A lone tyrosine stands out as the only aromatic residue in this mostly acidic site on a sulfite reductase from Desulfobacterales (the sequence may be just one domain of the enzyme). The binder was an antibody Fv. All structures and binding effects described here came from computation, not experiment.

Target: MAEATFQGKTFTIDEDGFLEDYETGKCEEWIQFVKDQEGIDELNDEHRKVLNVLQDYYEKNGIAPMVRVLSKVTKFKLKHIYELFPSGPGKGACKMAGLPKPTGCV

Starting Fv: VH: EVQLVQSGAEVKKPGESLKISCKGSGYKFAYTWIGWVRQMPGKGLEWMGIIYPKNSDTRYSPSFQGQVTISADKSISTAYLQWSSLKASDTAMYYCARLKGKFLIFQFWGQGTLVTVSS VL: DIVMTQSPDSLAVSLGERATINCKSSQSLYNSGKEIENLAWYQQKPGQPPKLLIYWADNRQSGVPDRFSGSGSGTDFTLTISSLQAEDVAVYYCQQAYRLPLTFGQGTKVEIK

Folding the sequences together gives this model.
Amino acid sequence: MAEATFQGKTFTIDEDGFLEDYETGKCEEWIQFVKDQEGIDELNDEHRKVLNVLQDYYEKNGIAPMVRVLSKVTKFKLKHIYELFPSGPGKGACKMAGLPKPTGCV
Amino acid sequence: EVQLVQSGAEVKKPGESLKISCKGSGYKFAYTWIGWVRQMPGKGLEWMGIIYPKNSDTRYSPSFQGQVTISADKSISTAYLQWSSLKASDTAMYYCARLKGKFLIFQFWGQGTLVTVSS
Amino acid sequence: DIVMTQSPDSLAVSLGERATINCKSSQSLYNSGKEIENLAWYQQKPGQPPKLLIYWADNRQSGVPDRFSGSGSGTDFTLTISSLQAEDVAVYYCQQAYRLPLTFGQGTKVEIK
């Protein structure tokens, strides 16, 4: 396990840069840290919609949603999710939402 | 506003070395791939290579592998294209360009650097 | 390597008329996992750097006029200028964004007839 520091806040991350503790990464500092890593210039309301859906789903179910579920709930096509999050729904969106590394279906 | 500003035109002789630069601004330079594209006089576009400044991961076109060096200094948001020994056939316009996110599409382009190599 | 072939090499079109440029790739550019056609179009006006017009075959880049549109899939792609304007005189390039090494079409010069 490793640590990352951003804007004075320290996060414990796995070898792929995913957050180890969801509750500590459920914050704007983590979101901005991953935004920079993704090369995203600005976060808009569509980014926030995806993040909220992922966080709500994870808090209810304990796992990340399948891509089809994310697409259905947000009403965003997979191509549009890639436009918002260049590394895609798993390595991009789920990571930014503070979710742990998906074990399967994202 | 994303901008890529390249160093000025160069007039060189065969055998001389050269390092041209591309300074990025208006975005997080370290986290986005930046590449170089050659355009010989009156010709089309040729991809030379790309670099990820955060870790210096560099990918070259087979046509340019071993012919040039692509590098970056993320502390000053600058990418470089370098020759150890120029040839007359290196006479061309050289563009730097930033990729769209993680996709292999050139979203933003520098103004170009004209390199002229003649005896 | 993926070979990109444009047609025609040059095209003369009257002001206000439709211009159509074709691009063919030697391999499919479709990524089924992301549902993306990895094809971009660039415009290069005389004395200027290239400018991105269209990405993913049919997505217009911000600031590009509505008269520019892209279509196609797999190996066959088209750039259409619905009503040619004087400022559209340029060379147009397609580019496959599917895999390294990145390759461009040879270019299509568009002129006013």

HC and LC mark the binder's heavy and light chains, each numbered sequentially. Every mutant was built on, and compared with, the best design so far, called the template.

At the start, HC Lys28, Arg98 and Lys100 formed salt bridges with target Asp36, Asp41 and Glu83, respectively. The tyrosine, target Tyr82, lay against HC Phe103 and LC Lys34, while LC Asp58 paired with target Lys79 on the same helix.

The first mutant combined HC Tyr31 to His with HC Lys102 to Leu. The tyrosine, in CDR-H1, had rested on target Asp36 and Gln37, and the lysine, in CDR-H3, on target Glu38 and Pro86. The pair was predicted to diminish binding sharply. No reliable pose emerged, so there were no new contacts to read. Removing a positive charge beside a glutamate may have been costly, but the two effects could not be separated.

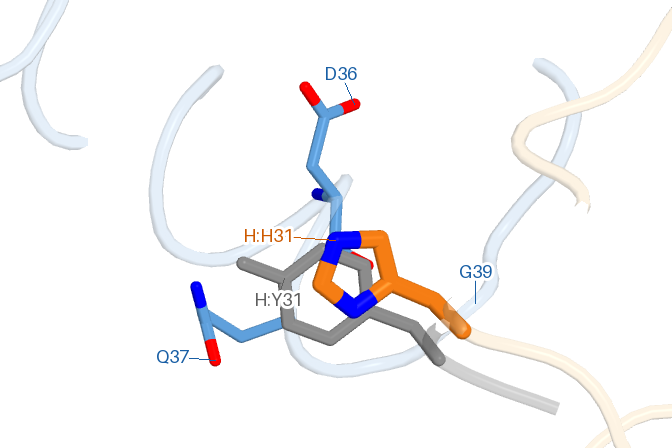
HC Tyr31 to His near target Asp36, Gln37 and Gly39, with the old side chain in gray, the new one in orange and target residues in blue. Throughout, dashed lines are the polar contacts of just the one model drawn; the text follows the consensus of the predictions, so the two can differ.

HC Tyr31 to Asp came with LC Ile36 to Met, replacing the ring on target Asp36 and Gln37 and a CDR-L1 side chain that touched target Lys79. Predicted binding was again greatly diminished, and the complex could not be modelled with confidence. A carboxylate beside target Asp36 would plausibly be repelled, although the methionine may have contributed.

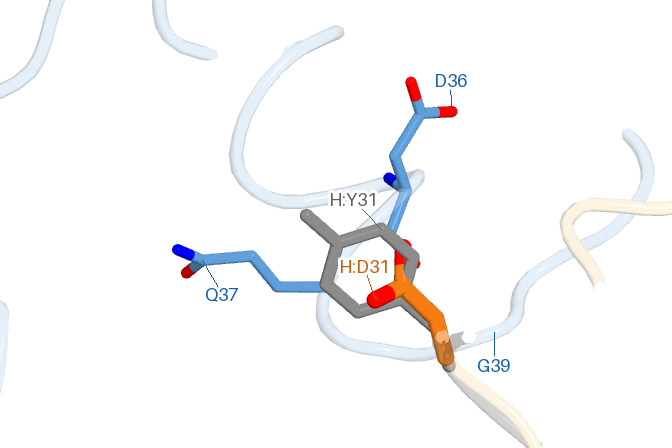
HC Tyr31 to Asp, overlaid on the earlier design's pose, with target Asp36, Gln37 and Gly39.

LC Gly33 to Asp added a side chain where CDR-L1 only grazed target Leu78. Binding was predicted to stay about the same, and the starting design remained the template. The aspartate also just brushed that leucine, so its charge probably had little to interact with.

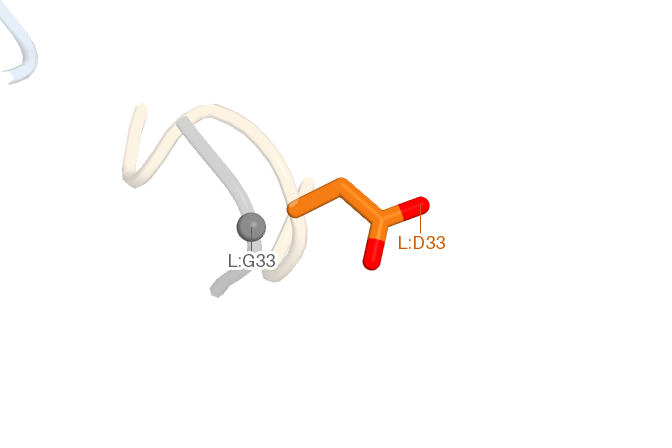
LC Gly33 to Asp, with no target residue close enough to draw.

In CDR-L2, LC Asn59 to Ser was paired with LC Gln61 to Asn. The original asparagine hydrogen-bonded to target Lys79, whereas the glutamine had no consistent partner. These substitutions left predicted binding essentially unchanged and were not kept. The serine hardly reached the lysine and LC Asn61 found no lasting contact, suggesting that the hydrogen bond was dispensable, perhaps because LC Asp58 already engaged that charge.

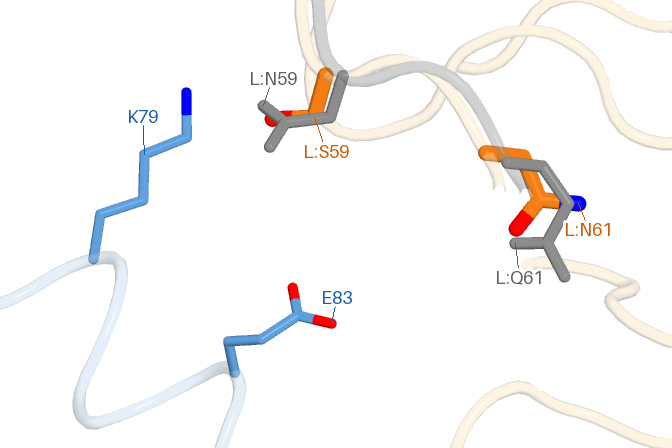
LC Asn59 to Ser and LC Gln61 to Asn, with target Lys79 and Glu83.

The next mutant carried HC Tyr27 to Trp and HC Lys100 to Tyr. The old tyrosine skimmed target Asp41, and the lysine made the salt bridge to target Glu83. Together they were predicted to diminish binding severely, leaving no trustworthy pose. Loss of the ion pair was a likely cause, since tyrosine offers no positive charge, but the bulkier tryptophan could not be excluded.

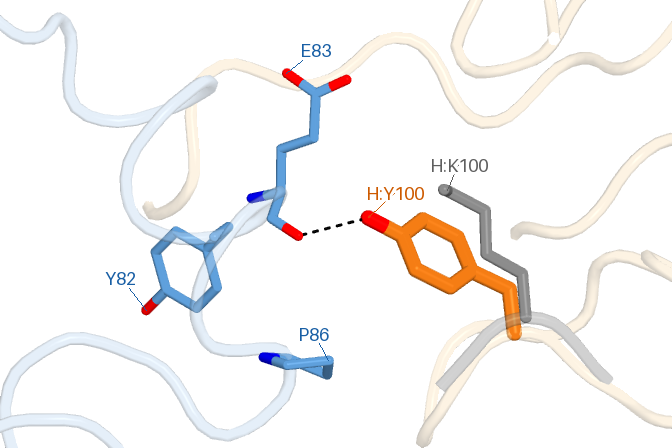
HC Lys100 to Tyr, with target Tyr82, Glu83 and Pro86.

LC Asn38 to Met altered a CDR-L1 position with no regular target contact. It was predicted to boost binding, and this mutant became the template. The methionine made no steady contact either, but LC Trp56 now packed against target Tyr82. The benefit was presumably indirect, with a nonpolar side chain helping to seat the neighbouring loops against the helix.

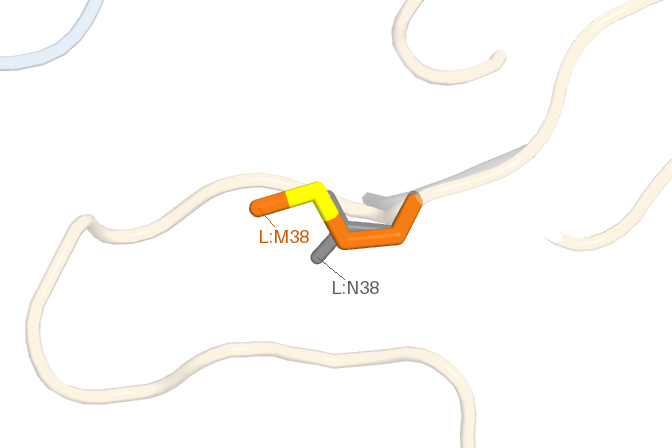
LC Asn38 to Met, with no target residue near enough to be shown.

HC Thr32 to His was then tried with LC Asn59 to Thr. In this template, the old residues made only glancing contact with target Gly39 and Lys79, respectively. A boost in binding was predicted, and both substitutions were carried forward. HC His32 packed against the glycine, while LC Thr59 stayed marginal. Glycine leaves its backbone exposed for a flat ring to cover, which made the histidine the likelier contributor, though it was never tested alone.

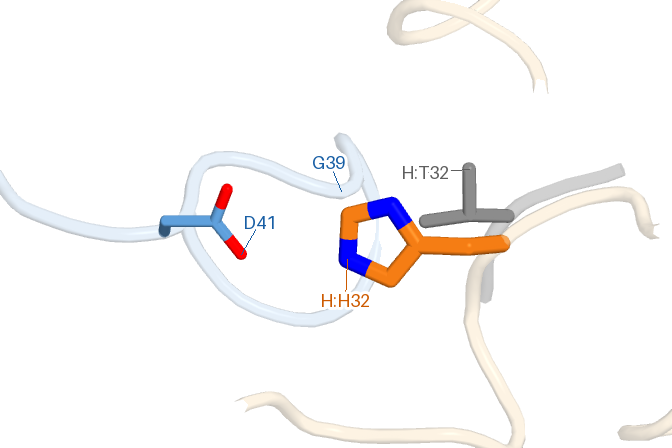
HC Thr32 to His, with target Gly39 and Asp41.

LC Tyr55 to His changed a framework residue that both hydrogen-bonded to and packed against target Glu83. The prediction showed no appreciable change in binding, so the template kept its tyrosine. Histidine preserved the hydrogen bond but lost the packing, and LC Trp56 gained a backbone hydrogen bond with target Lys79. A smaller polar ring apparently sufficed, perhaps helped by that adjustment next door.

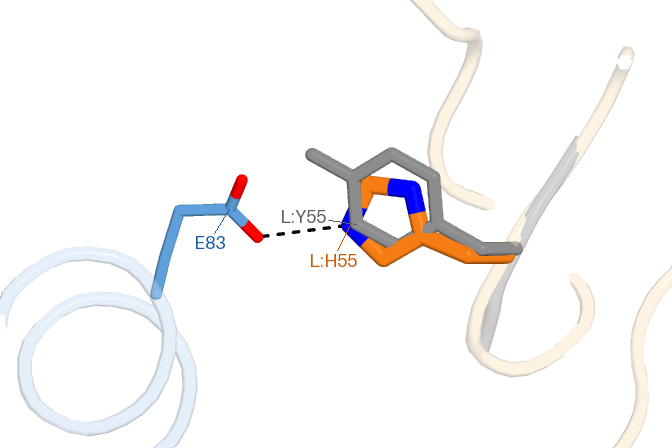
LC Tyr55 to His, with target Glu83.

HC Tyr31 to His returned, this time with HC Gly101 to Ser. The tyrosine still lay on target Asp36 and Gln37, and the CDR-H3 glycine scarcely touched target Pro86. This combination was predicted to boost binding and became the new template. HC His31 retained both packing contacts and added a hydrogen bond to the backbone of target Asp36. HC Ser101 hydrogen-bonded to the backbone of target Gly39 and packed against that residue and target Pro86.

Both side chains seemed well sized to reach exposed main chain, and either could have supplied the gain. The result also cast suspicion on HC Leu102 in the first mutant, although the background had changed since then.

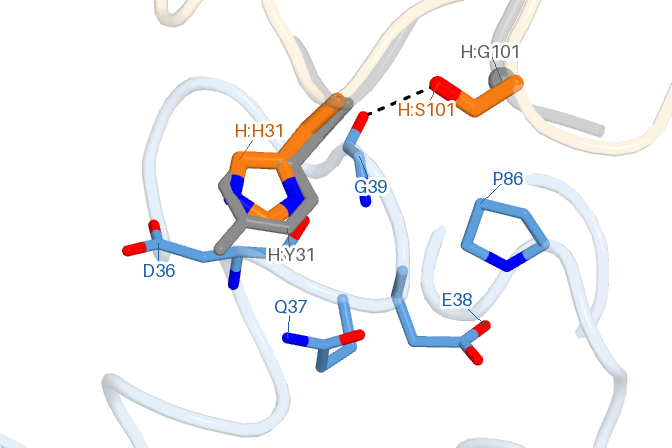
HC Tyr31 to His and HC Gly101 to Ser, with target Asp36, Gln37, Glu38, Gly39 and Pro86.

The reversion HC His31 to Tyr was combined with HC Arg98 to Ser. The histidine had its backbone bond to target Asp36 and its packing, and the arginine paired with target Asp41. Binding was predicted to diminish steeply. The tyrosine packed without the hydrogen bond, and the serine had no stable contact. HC Ser101 switched its backbone bond from target Gly39 to Glu38, HC His32 bonded to the Gly39 backbone instead, and HC Lys28 came near the like-charged target Lys35. Since earlier templates had accommodated HC Tyr31, the missing salt bridge was probably the larger problem.

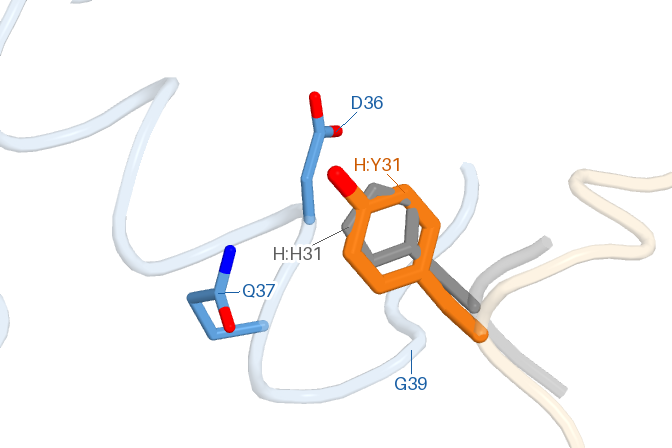
HC His31 to Tyr, with target Asp36, Gln37 and Gly39.

Another mutant joined HC Tyr27 to Asn with HC Ser101 to Gln. The tyrosine had been at the fringe of target Asp41, and the serine nestled against target Gly39 and Pro86. The predicted effect was to diminish binding heavily. The asparagine made no steady contact, and the glutamine kept target Pro86 but bonded to the backbone of target Glu38 instead of Gly39. HC Lys102 picked up target Ser87, yet HC Lys28 and His31 lost their packing on target Asp36, and the histidine its hydrogen bond. HC Lys28 again approached target Lys35. Either the longer glutamine or the loss of a ring supporting CDR-H1 could have displaced that loop.

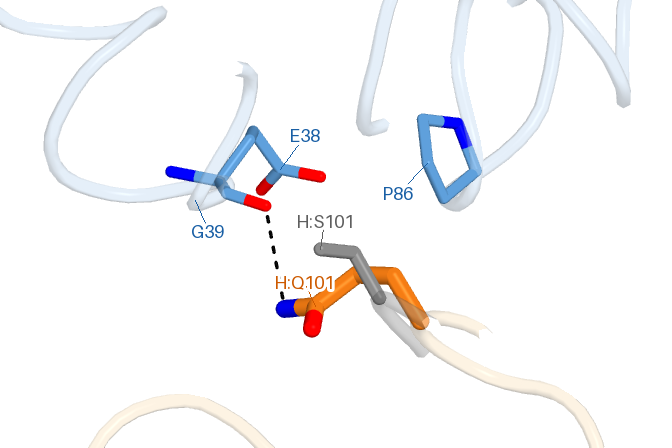
HC Ser101 to Gln, with target Glu38, Gly39 and Pro86.

HC Lys28 to Arg and HC Ser101 to His replaced the lysine that packed and paired with target Asp36 and the serine bonded to target Gly39. This mutant, too, was predicted to diminish binding greatly. The arginine kept the salt bridge without the packing, while the new histidine bonded to the backbone of target Glu38 and lay against that residue and target Pro86. HC His31 and His32 lost their packing on target Asp36 and Gly39, and the bridge from HC Arg98 to target Asp41 disappeared. As with glutamine, bulk at HC position 101 may have levered its neighbours away, though neither substitution was isolated.

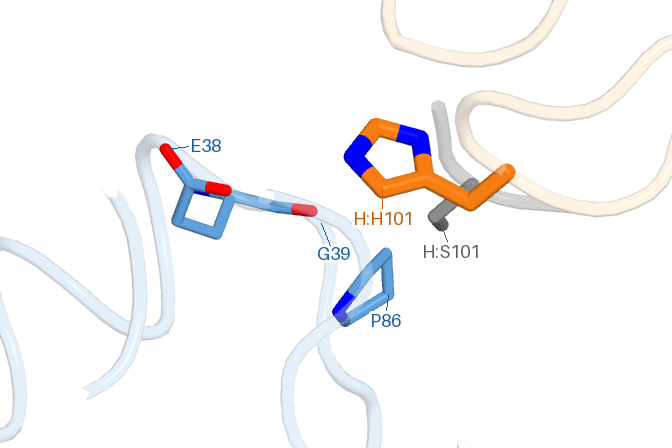
HC Ser101 to His, with target Glu38, Gly39 and Pro86.

LC Tyr55 to Trp enlarged the ring that packed and hydrogen-bonded at target Glu83. On its own, it was predicted to diminish binding drastically. Tryptophan kept only the packing. Although LC Ile36 gained contact with target Lys79, HC Lys100 lost its bridge to target Glu83, HC Ser101 its packing on target Gly39, and HC Phe103 its packing on target Tyr82. The indole was probably too large for a spot so close to CDR-H3.

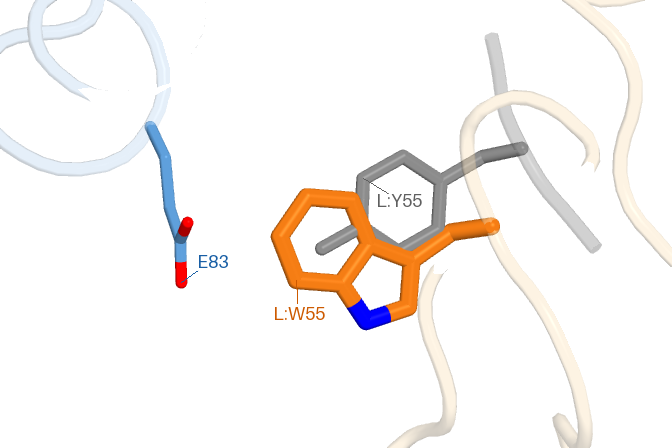
LC Tyr55 to Trp, with target Glu83.

LC Gly33 to Leu revisited the glycine, which now lightly brushed target Leu78 and Tyr82. Predicted binding was diminished. The leucine still only grazed target Leu78, so it buried little of its surface. LC Ile36 and Trp56 gained contacts with target Lys79, while HC Ser101 stopped packing on target Gly39. Aspartate had been tolerated earlier, so merely having a side chain was unlikely to be the trouble, and the contacts gave no clear explanation.

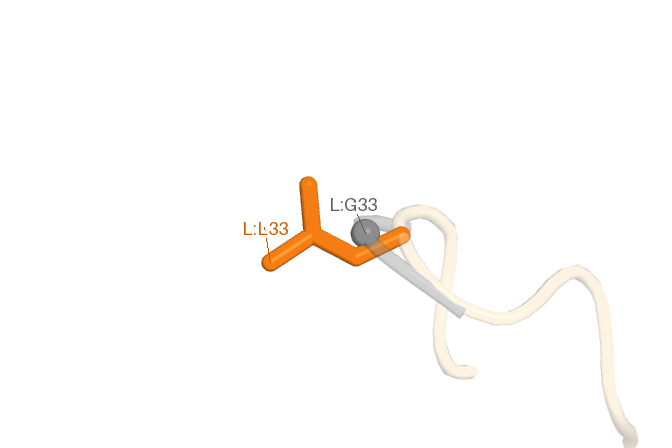
LC Gly33 to Leu, with no target residue close enough to appear.

HC Ala30 to Ile accompanied the reversion HC Ser101 to Gly. The alanine had no lasting target contact, whereas the serine engaged target Gly39 and Pro86. The two were predicted to diminish binding. Isoleucine found no partner and glycine barely reached the proline, and a new hydrogen bond from HC Lys54 to target Gln37 did not make up the difference. This fitted a real contribution from the serine, although the isoleucine might have carried its own cost.

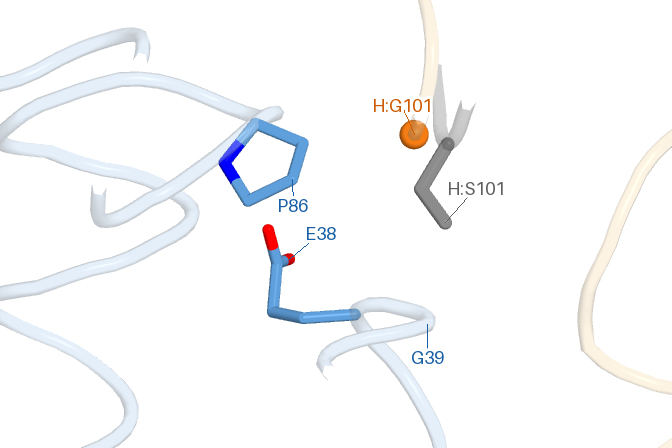
HC Ser101 to Gly, with target Glu38, Gly39 and Pro86.

LC Tyr55 to Gln put a flexible amide in place of the ring that lay against and bonded to target Glu83. Diminished binding was predicted. Glutamine kept the hydrogen bond without the packing, HC Ser101 shifted its backbone bond from target Gly39 to Glu38, and HC Lys54 bonded to target Gln37. Histidine had made the same direct contact without penalty in an earlier template, so a hydrogen bond alone seemed insufficient. A rigid ring of moderate size may help hold the surrounding loops in place.

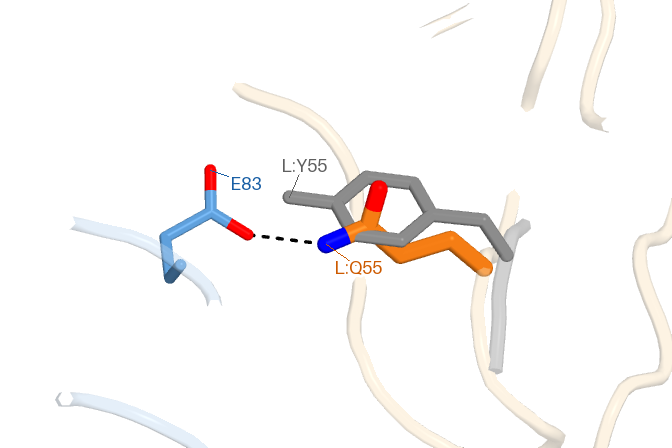
LC Tyr55 to Gln, with target Glu83.

LC Trp56 to Lys changed the CDR-L2 residue spanning target Lys79, Tyr82 and Glu83. The substitution was predicted to diminish binding profoundly, and no dependable pose was found. Lysine probably could not replace the indole's broad face, and it would also have brought a positive charge close to target Lys79.

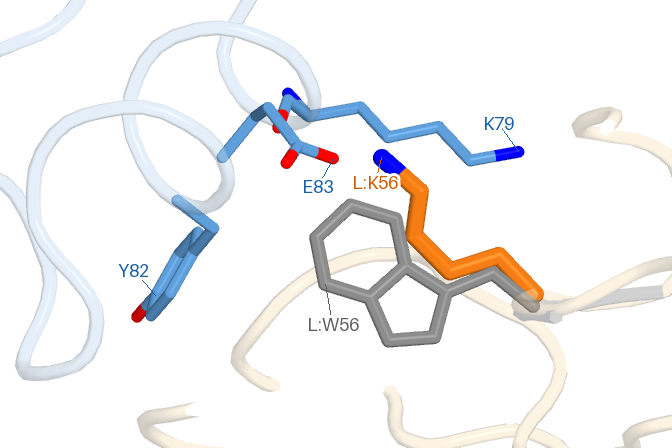
LC Trp56 to Lys, overlaid on the earlier design's pose, with target Lys79, Tyr82 and Glu83.

The best design overall was the template carrying HC Tyr31 to His, Thr32 to His and Gly101 to Ser, plus LC Asn38 to Met and Asn59 to Thr. It had a confidently modelled interface and was predicted to bind far better than the starting Fv.

Final Fv: VH: EVQLVQSGAEVKKPGESLKISCKGSGYKFAHHWIGWVRQMPGKGLEWMGIIYPKNSDTRYSPSFQGQVTISADKSISTAYLQWSSLKASDTAMYYCARLKSKFLIFQFWGQGTLVTVSS VL: DIVMTQSPDSLAVSLGERATINCKSSQSLYNSGKEIEMLAWYQQKPGQPPKLLIYWADTRQSGVPDRFSGSGSGTDFTLTISSLQAEDVAVYYCQQAYRLPLTFGQGTKVEIK

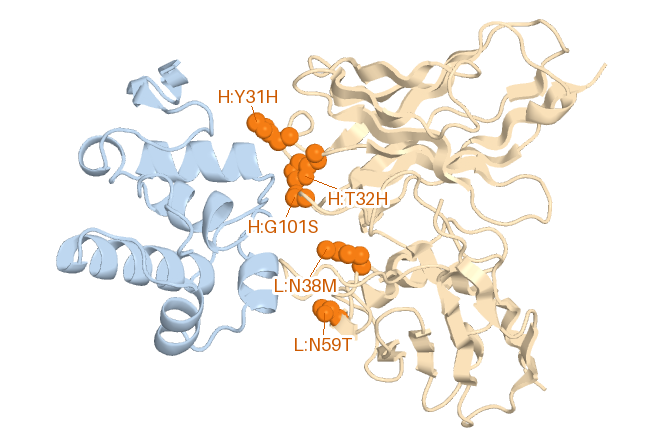
The whole final complex, with the target in pale blue, the binder in pale orange and side chains that differ from the start as orange spheres.

For this target, the predictions favored positive side chains facing the acids: HC Lys28 at target Asp36, HC Arg98 at Asp41, HC Lys100 at Glu83 and HC Lys102 beside Glu38. Every mutant that removed one of these charges fared far worse, though always with a second substitution present. Along the exposed backbone from target Asp36 to Gly39, the favored set was histidine at HC positions 31 and 32 with a small serine at 101.

On the helix around target Tyr82, the predictions favored aromatic cover from LC Trp56 and HC Phe103, apparently supported by LC Met38, with tyrosine or histidine at LC position 55 to bond to target Glu83. LC Asp58 stayed paired with target Lys79, while LC positions 59 and 61 tolerated conservative changes. The predictions argued against tryptophan or glutamine at LC 55, lysine at LC 56 and leucine at LC 33, and, less conclusively, against an acid at HC 31 or a bulky side chain at HC 101.